The binder covers a patch of helices and loops on a 3'-5' exonuclease domain-containing protein from Alphaproteobacteria, where aliphatic, aromatic and proline residues lie among polar and positively charged ones. Every structure and effect on binding described here comes from computation, not experiment.

The target sequence is: MRFYKNDLPSELLTDEVLSKPVAIDTETTGLSHVHHRLCLVQLCWGDGVCHLVQIDRKLQPAPNLIKLLRQDSDKLFHFARFDVARLYQTFGVLPLGFIYCTKIASRIARTSTDRHSLGELTRSLLGIDISKAEQSSYWGAEVLTDSQKSYAAADVLYLHQIRDKLNQMMEREGLYDLFKVTCDFIRGRVLLDAAGYQIDIFAHHIPRSFG

The starting binder, a nanobody, is: EVQLLESGGGLVQPGGSLRLSCAASGFTILIEAMSWVRQAPGKGPEWVSGILAMINKIYYADSVQGRFTISRDNSKNTLYLQMNSLRAEDTAVYYCARTAHYPGGMEDLDAYIISRGQGTLVTVSS

The two are predicted to dock like this:
Amino acid sequence: MRFYKNDLPSELLTDEVLSKPVAIDTETTGLSHVHHRLCLVQLCWGDGVCHLVQIDRKLQPAPNLIKLLRQDSDKLFHFARFDVARLYQTFGVLPLGFIYCTKIASRIARTSTDRHSLGELTRSLLGIDISKAEQSSYWGAEVLTDSQKSYAAADVLYLHQIRDKLNQMMEREGLYDLFKVTCDFIRGRVLLDAAGYQIDIFAHHIPRSFG
Amino acid sequence: EVQLLESGGGLVQPGGSLRLSCAASGFTILIEAMSWVRQAPGKGPEWVSGILAMINKIYYADSVQGRFTISRDNSKNTLYLQMNSLRAEDTAVYYCARTAHYPGGMEDLDAYIISRGQGTLVTVSS
């Protein structure tokens, strides 16, 4: 595991690295993209090495993160809508390349369950248990604990393997093309979030008349 | 193909005003972060102002705050810079640019510029 302040080192961004699928996760002070800030970006290229970038309260230059986000390589997320929205809010960049969401993949491939959390996927598909201990911790602290760093690293370490298992399941059932077009809408959903459209834009009616 | 076409530059006396325009094609200025960047003769580029219109964020360099106003017309895919109370030090070639959100500080500005136009010359001279 490697830890950086504000940006990736330029030495990391070789042509080989920039061409590979990258697993990405984020930590924030809360769930609202309007009210809560980006605190941490986690990255992994599926090689067992996790890179953690702590983002200052006062945003500093991050040209290497921006360069990475603008590559055509696949970007792997669990629950991409949240992380892509946060990256857009913070850096003004919608990640290029194919946005692969393991949560969407799981919902398409695994209709017999309602359990699609990262912890559930990691256990069910890989037989690996990951901790939830720091899920609700304060990520805006100036100094992150070793427990917080280990938790954050675990959120990206297995996404390549999870993708491979989900892809195999979807390809066996002829569902990959459906998944792909579904993921192509993630950028549109994120832009709707940014514009303040919180509703399900495709719903025929609003199911609840009170809060 | 991305294109940015600046216009509206010219010669103006100190205290005067100009309005720069930038017609964009090949992308949507509503979604992308956009900036005005200027370059005085013999100097490096200087970030002037930026906008991320989708989330209503507008920024100015300290040197132009209160004098310049960035705006856009989404229907024409056009970015504007209204420059008032012009000074001799505002003399530069002004570029419209697609940029990532630039937080200021002058470092690494070139790394934030994704594409820019050919520029329009503004000369402020008594």

Residues are numbered sequentially along each chain, not by an antibody scheme. All replacements are in the binder, whose binding loops are CDR1, CDR2 and CDR3. Each mutant is made from the best design so far, called the parent, and is carried forward only if it improves on it.

Compared with the parent, does L52W, at a CDR2 leucine resting against target Y88, improve predicted binding? No, it declines sharply. The mutant has no reliable modelled placement on the target, perhaps because tryptophan's double ring needs more room than this site offers.

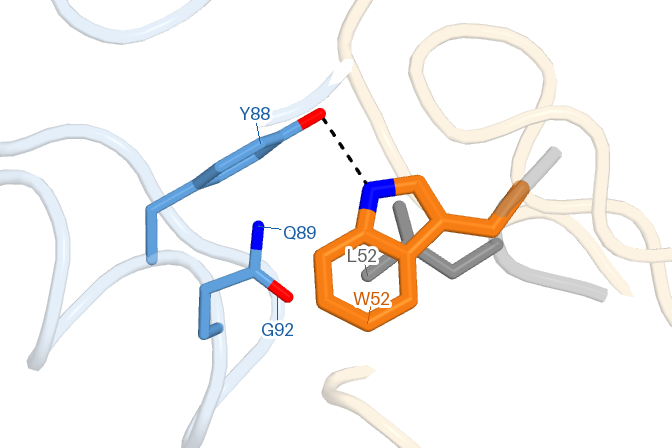
L52W is shown near target Y88, Q89 and G92, with the old side chain gray, the new one orange and target residues blue. Each close-up shows one of several predicted models, with close polar atoms joined by dashes; the description keeps to bonds found in a majority of the models.

In which direction does K57I+I114L shift affinity, given that K57 in CDR2 grazes target Q89 and I114 in CDR3 lies against target R70? Downward; predicted affinity drops steeply. No dependable complex emerges, and the loss cannot be assigned to either replacement alone.

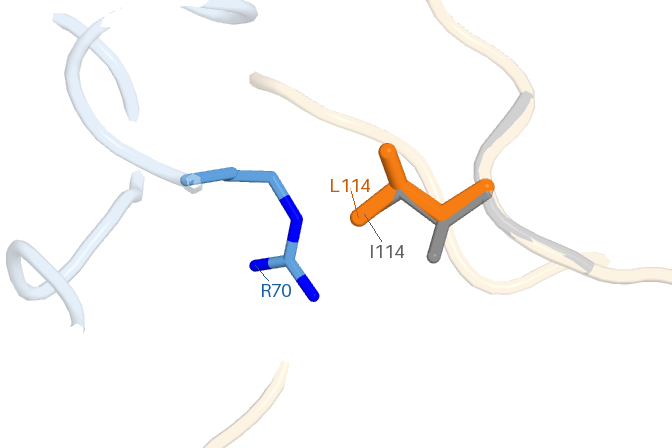
I114L is overlaid on the parent's pose beside target R70.

Does K57Y, changing only the lysine that brushes target Q89, improve or worsen binding? It greatly worsens predicted binding, and the binder's position becomes uncertain. So light a contact does not explain the loss, though a flexible, charged side chain may suit this spot better than a rigid ring.

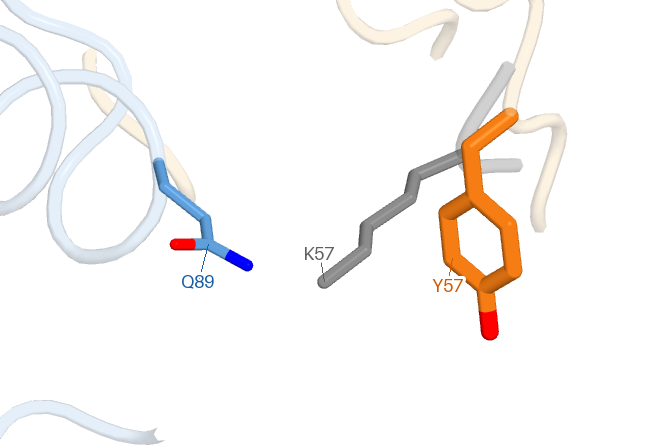
K57Y is shown beside target Q89.

Is binding better with P103M, which replaces a CDR3 proline lying against target L59 and P61? No, predicted binding declines. There is no trustworthy structure to inspect, but proline restricts the backbone, and a long, flexible methionine may hold the loop's shape less well.

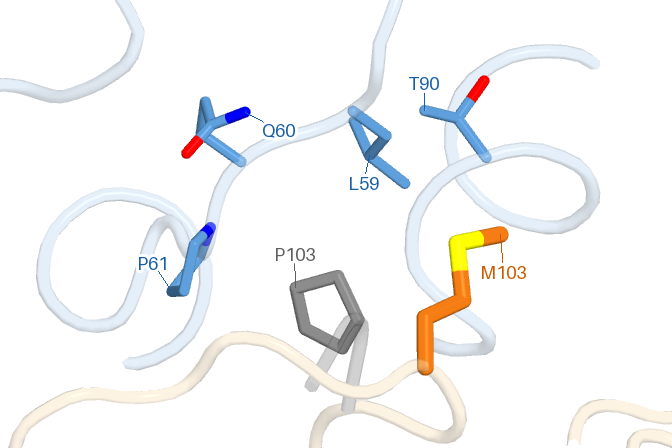
P103M appears with target L59, Q60, P61 and T90.

Which way does affinity move with I114W, at the CDR3 isoleucine that meets target R70? Upward; predicted affinity rises greatly, and this mutant becomes the parent. W114 keeps the contact with target R70 and also reaches target I66, while binder I55 gains a contact with target Q89. The broad indole ring probably spans both helix residues, offering a nonpolar surface to the isoleucine and a flat face for the arginine to lie along.

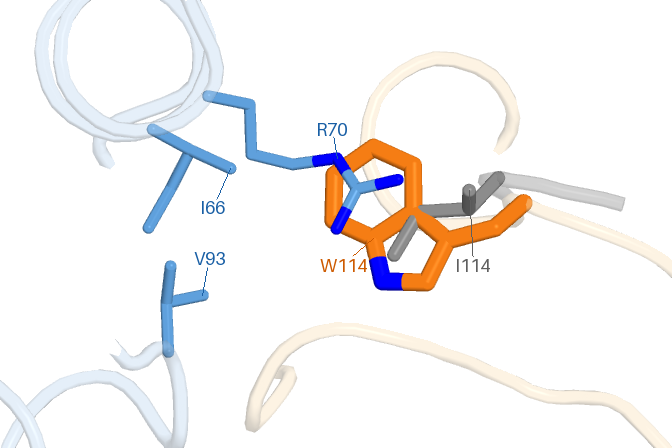
I114W is shown with target I66, R70 and V93.

In CDR3, H101 touches target F91 and shares a backbone hydrogen bond with it, while Y112 covers target P61, A62, P63 and I66 and hydrogen-bonds to that alanine's backbone. Does H101P+Y112E help or hurt? It badly hurts predicted binding, leaving no credible bound arrangement. Either replacement could be responsible: proline constrains the backbone and lacks an amide hydrogen, and glutamate brings charge to a nonpolar patch.

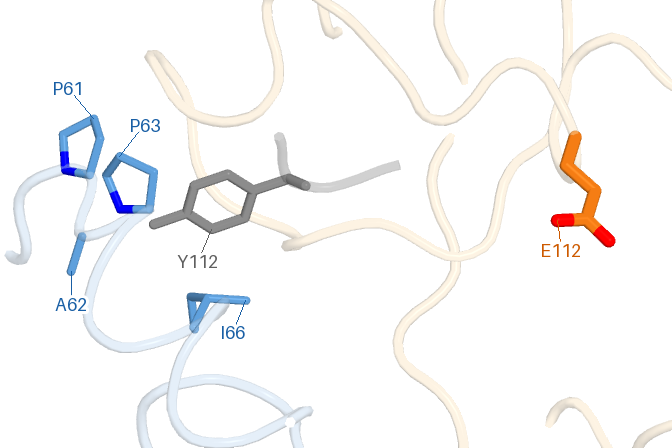
Y112E is overlaid on the parent's pose near target P61, A62, P63 and I66.

Does G104N, at a CDR3 glycine just within reach of target P61, bind better than the parent? No, predicted binding is much weaker. N104 finds no stable contact. Binder Y102 picks up target Q60 and P61, but binder P103 loses both, and binder D108 leaves target P63. The loop seems to rearrange, possibly because its earlier shape relies on glycine's small size or backbone freedom.

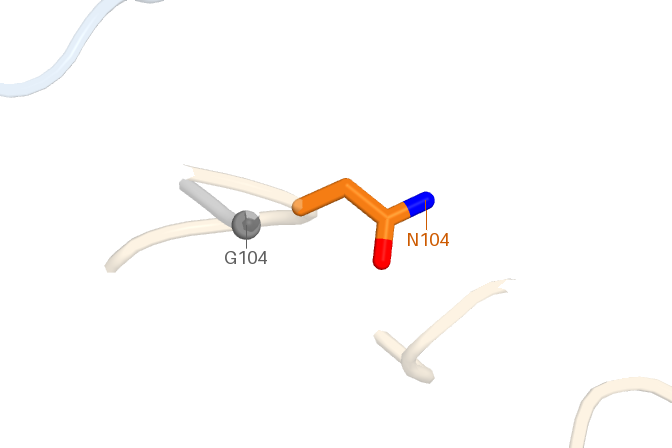
G104N is shown with no target residue close enough to draw.

Where does H101Y send affinity, replacing the histidine that leans on target F91 and bonds to its backbone? Downward, by a large predicted margin. Y101 touches target F91 and G92 and hydrogen-bonds to the backbone of target Q89, but the original backbone-to-backbone bond is gone. The larger ring may push the loop out of register, at a cost the new contacts cannot repay.

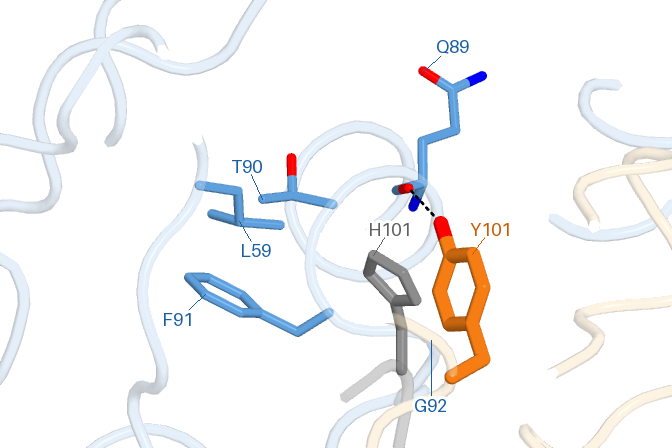
H101Y appears among target L59, Q89, T90, F91 and G92.

Is binding strengthened or weakened by L52Y, at the CDR2 leucine next to target Y88? It is predicted to be greatly weakened, and no convincing complex forms. Since tyrosine and tryptophan fare alike here, the site probably suits a compact aliphatic side chain better than a large aromatic one.

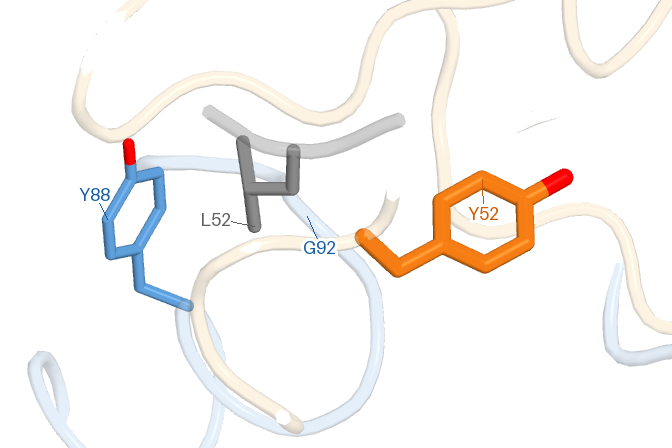
L52Y is shown near target Y88 and G92.

Does Y112E alone improve on the parent, whose tyrosine covers target P61, A62, P63 and I66 and bonds to the target backbone? No, computed binding falls steeply, with no reliable placement. This replacement is thus damaging even without H101P. Charged glutamate likely cannot supply either the ring's broad surface or the hydroxyl's hydrogen bond donor.

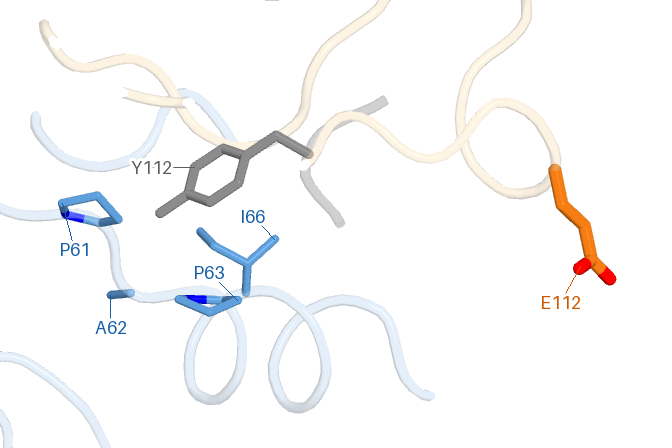
Y112E is superimposed on the parent's pose with target P61, A62, P63 and I66.

How does affinity shift with I55M+A111L, where I55 in CDR2 contacts target Q89 and A194, and A111 in CDR3 skims target P63? Downward; it is expected to drop. M55 adds target Y88 and L111 settles against target P63, but binder Y112 loses target P61 and binder W114 loses target I66. One or both longer side chains may gain contact by displacing useful aromatic residues.

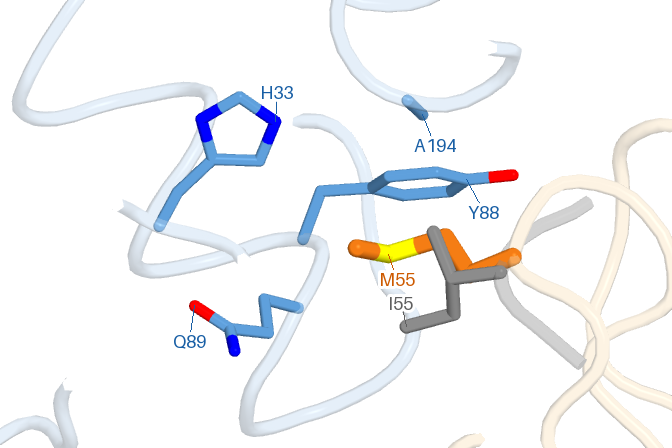
I55M is shown with target H33, Y88, Q89 and A194.

Does H101Q+G104F improve or worsen binding, changing both the histidine paired with target F91 and the glycine that grazes target P61? It worsens predicted binding severely, and the bound structure is uncertain. G104N suggests that position 104 tolerates a side chain poorly, but the effect of glutamine cannot be separated out.

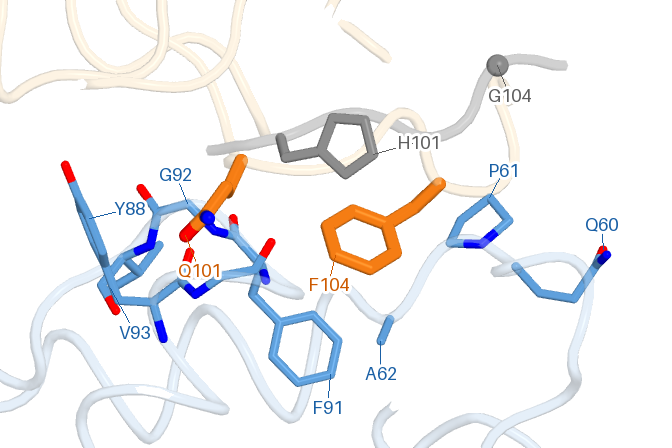
H101Q+G104F is overlaid on the parent's pose near target residues including Q60, P61, F91 and G92.

Is the parent bettered by T99S+D108W, at CDR3 residues that respectively brush target G92 and rest on target P63? No, predicted binding declines greatly, without a dependable model of the complex. Aspartate to tryptophan is the bigger chemical change and might crowd the interface, though losing threonine's methyl group could also matter.

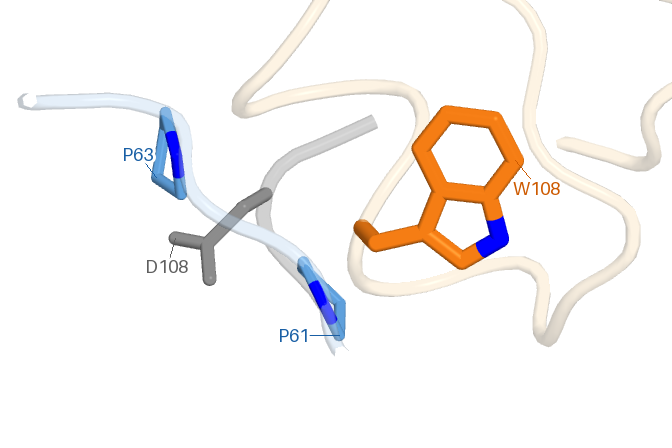
D108W appears beside target P61 and P63.

In which direction does I31S move affinity, when this CDR1 isoleucine touches target L191 and its backbone hydrogen-bonds to target Y88? Downward; predicted affinity drops far, and the binder has no clear placement. Serine could in principle keep the backbone bond, so the likelier cause is lost nonpolar contact with the target's leucine.

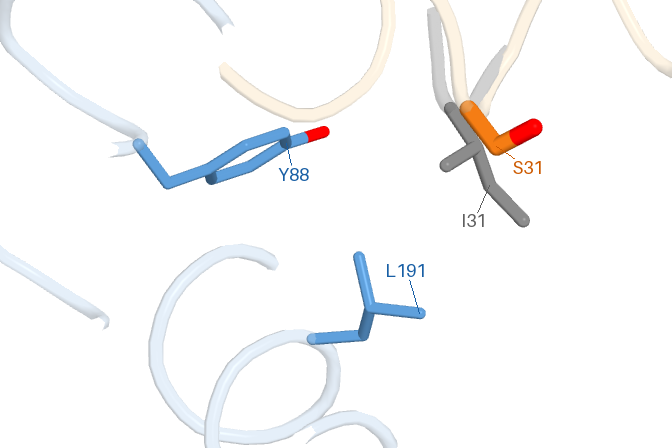
I31S is overlaid on the parent's pose beside target Y88 and L191.

Does I31F+P103Y help or harm binding, putting aromatic rings in place of the isoleucine by target Y88 and L191 and the proline along target L59, Q60 and P61? It greatly harms predicted binding. No reliable structure shows why; either ring might be too bulky for its site.

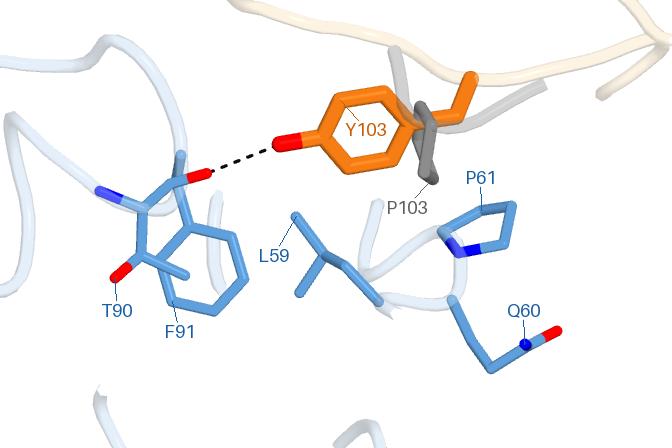
P103Y is shown with target L59, Q60, P61, T90 and F91.

Compared with the parent, does H101L improve binding by replacing the histidine that touches target F91 and bonds to its backbone? Yes, predicted binding improves, and this mutant becomes the parent, retaining I114W. L101 preserves both interactions and adds contact with target G92. Leucine probably supplies a nonpolar fit while, unlike tyrosine, leaving the two backbones aligned.

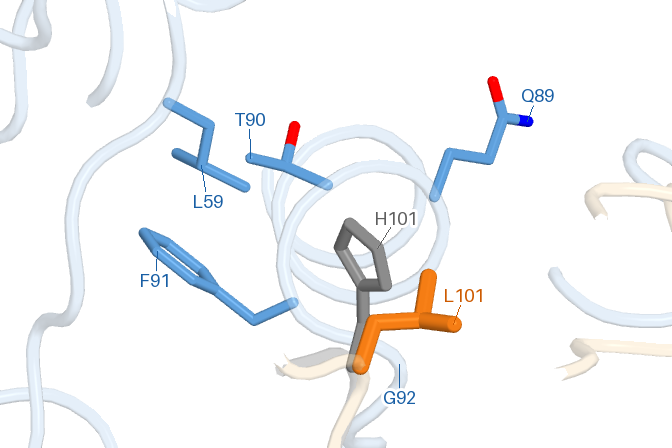
H101L appears among target L59, Q89, T90, F91 and G92.

Which way does M54I+P103V shift affinity, with M54 in CDR2 lying against target Y88, L191, A194 and A195, and P103 against target L59, Q60 and P61? Upward; predicted affinity rises, and both replacements join the parent. I54 keeps methionine's partners, whereas V103 only skims target P61. Binder A33 now meets target G92, and binder Y59 and Y102 meet target L59. Meanwhile binder D108 leaves target P63, and binder Y112 loses target I66 and its bond to target A62. Isoleucine may fill the same site with less flexibility, or valine may let CDR3 resettle, but neither can be credited alone.

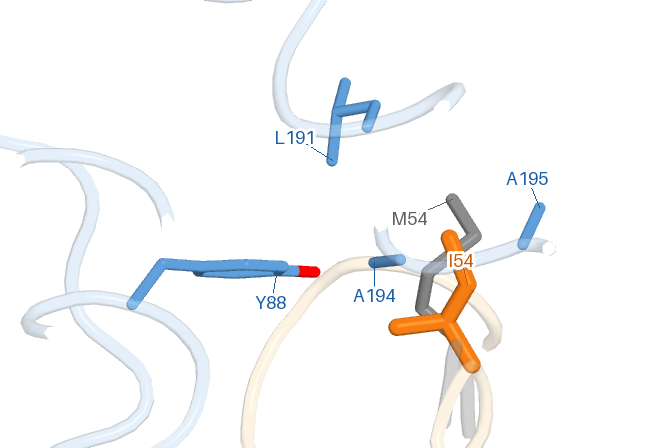
M54I is shown with target Y88, L191, A194 and A195.

Does A33I, at the CDR1 alanine resting on target G92, improve or worsen binding? It greatly worsens predicted binding. I33 still touches that glycine, binder L101 gains target L59, and binder V103 gains target L59 and Q60. However, binder Y59 and Y102 lose target L59, and binder I55 loses target Q89. The added bulk probably shifts the binder where the two surfaces approach closely.

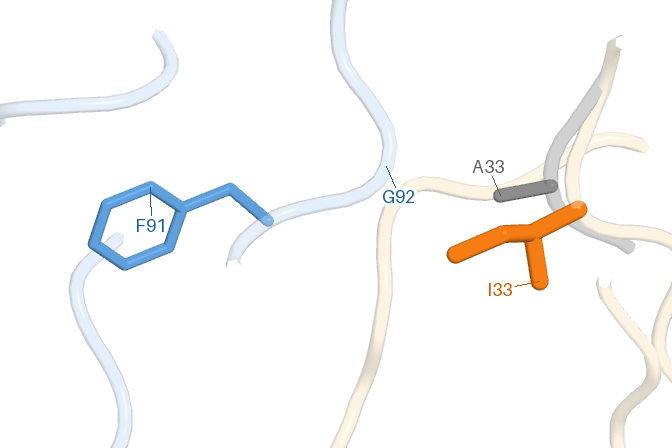
A33I appears beside target F91 and G92.

The best design overall carries M54I+H101L+P103V+I114W. It has a confidently modelled interface and is predicted to bind far better than the start.

Its sequence is: EVQLLESGGGLVQPGGSLRLSCAASGFTILIEAMSWVRQAPGKGPEWVSGILAIINKIYYADSVQGRFTISRDNSKNTLYLQMNSLRAEDTAVYYCARTALYVGGMEDLDAYIWSRGQGTLVTVSS

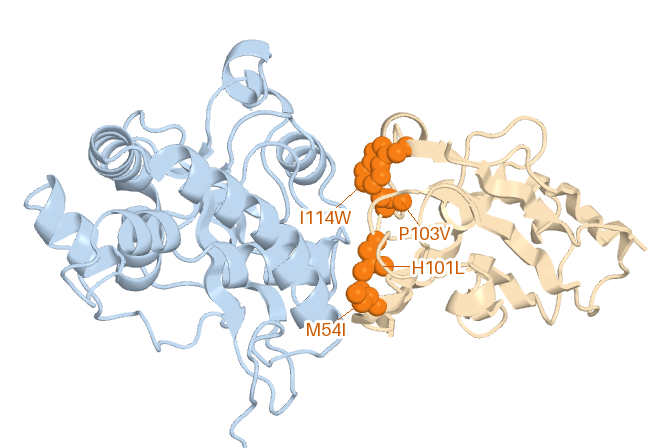
The whole final complex shows the target in pale blue and the binder in pale orange, with side chains that differ from the start as orange spheres.

For this target, the predictions favor a largely nonpolar interface with closely matched side-chain sizes. Around target Y88, L191, A194 and A195, they favor branched aliphatic residues at binder positions 31, 52, 54 and 55, with the backbone of I31 hydrogen-bonded to the target's tyrosine. Nearby, binder K57 bonds to the backbone of target Q89, and a small alanine at binder position 33 suits target G92.

In CDR3, the largest predicted gain comes from tryptophan at 114, which in the best design covers target I66, R70 and V93. The predictions also favor leucine at 101 with its backbone bond to target F91, glycine at 104, and tyrosine at 112 against target P63. Binder Y102 and M106 cover the target stretch from L59 to P63, though neither is varied here, and valine at 103 is supported only alongside M54I.

The predictions argue against large aromatics at binder position 52, tyrosine at 57 or 101, serine at 31, methionine at 103, glutamate at 112 and added bulk at 33 or 104. Extra contacts alone are a poor guide: a larger side chain appears to pay off where it reaches more of the target without dislodging the interactions already there.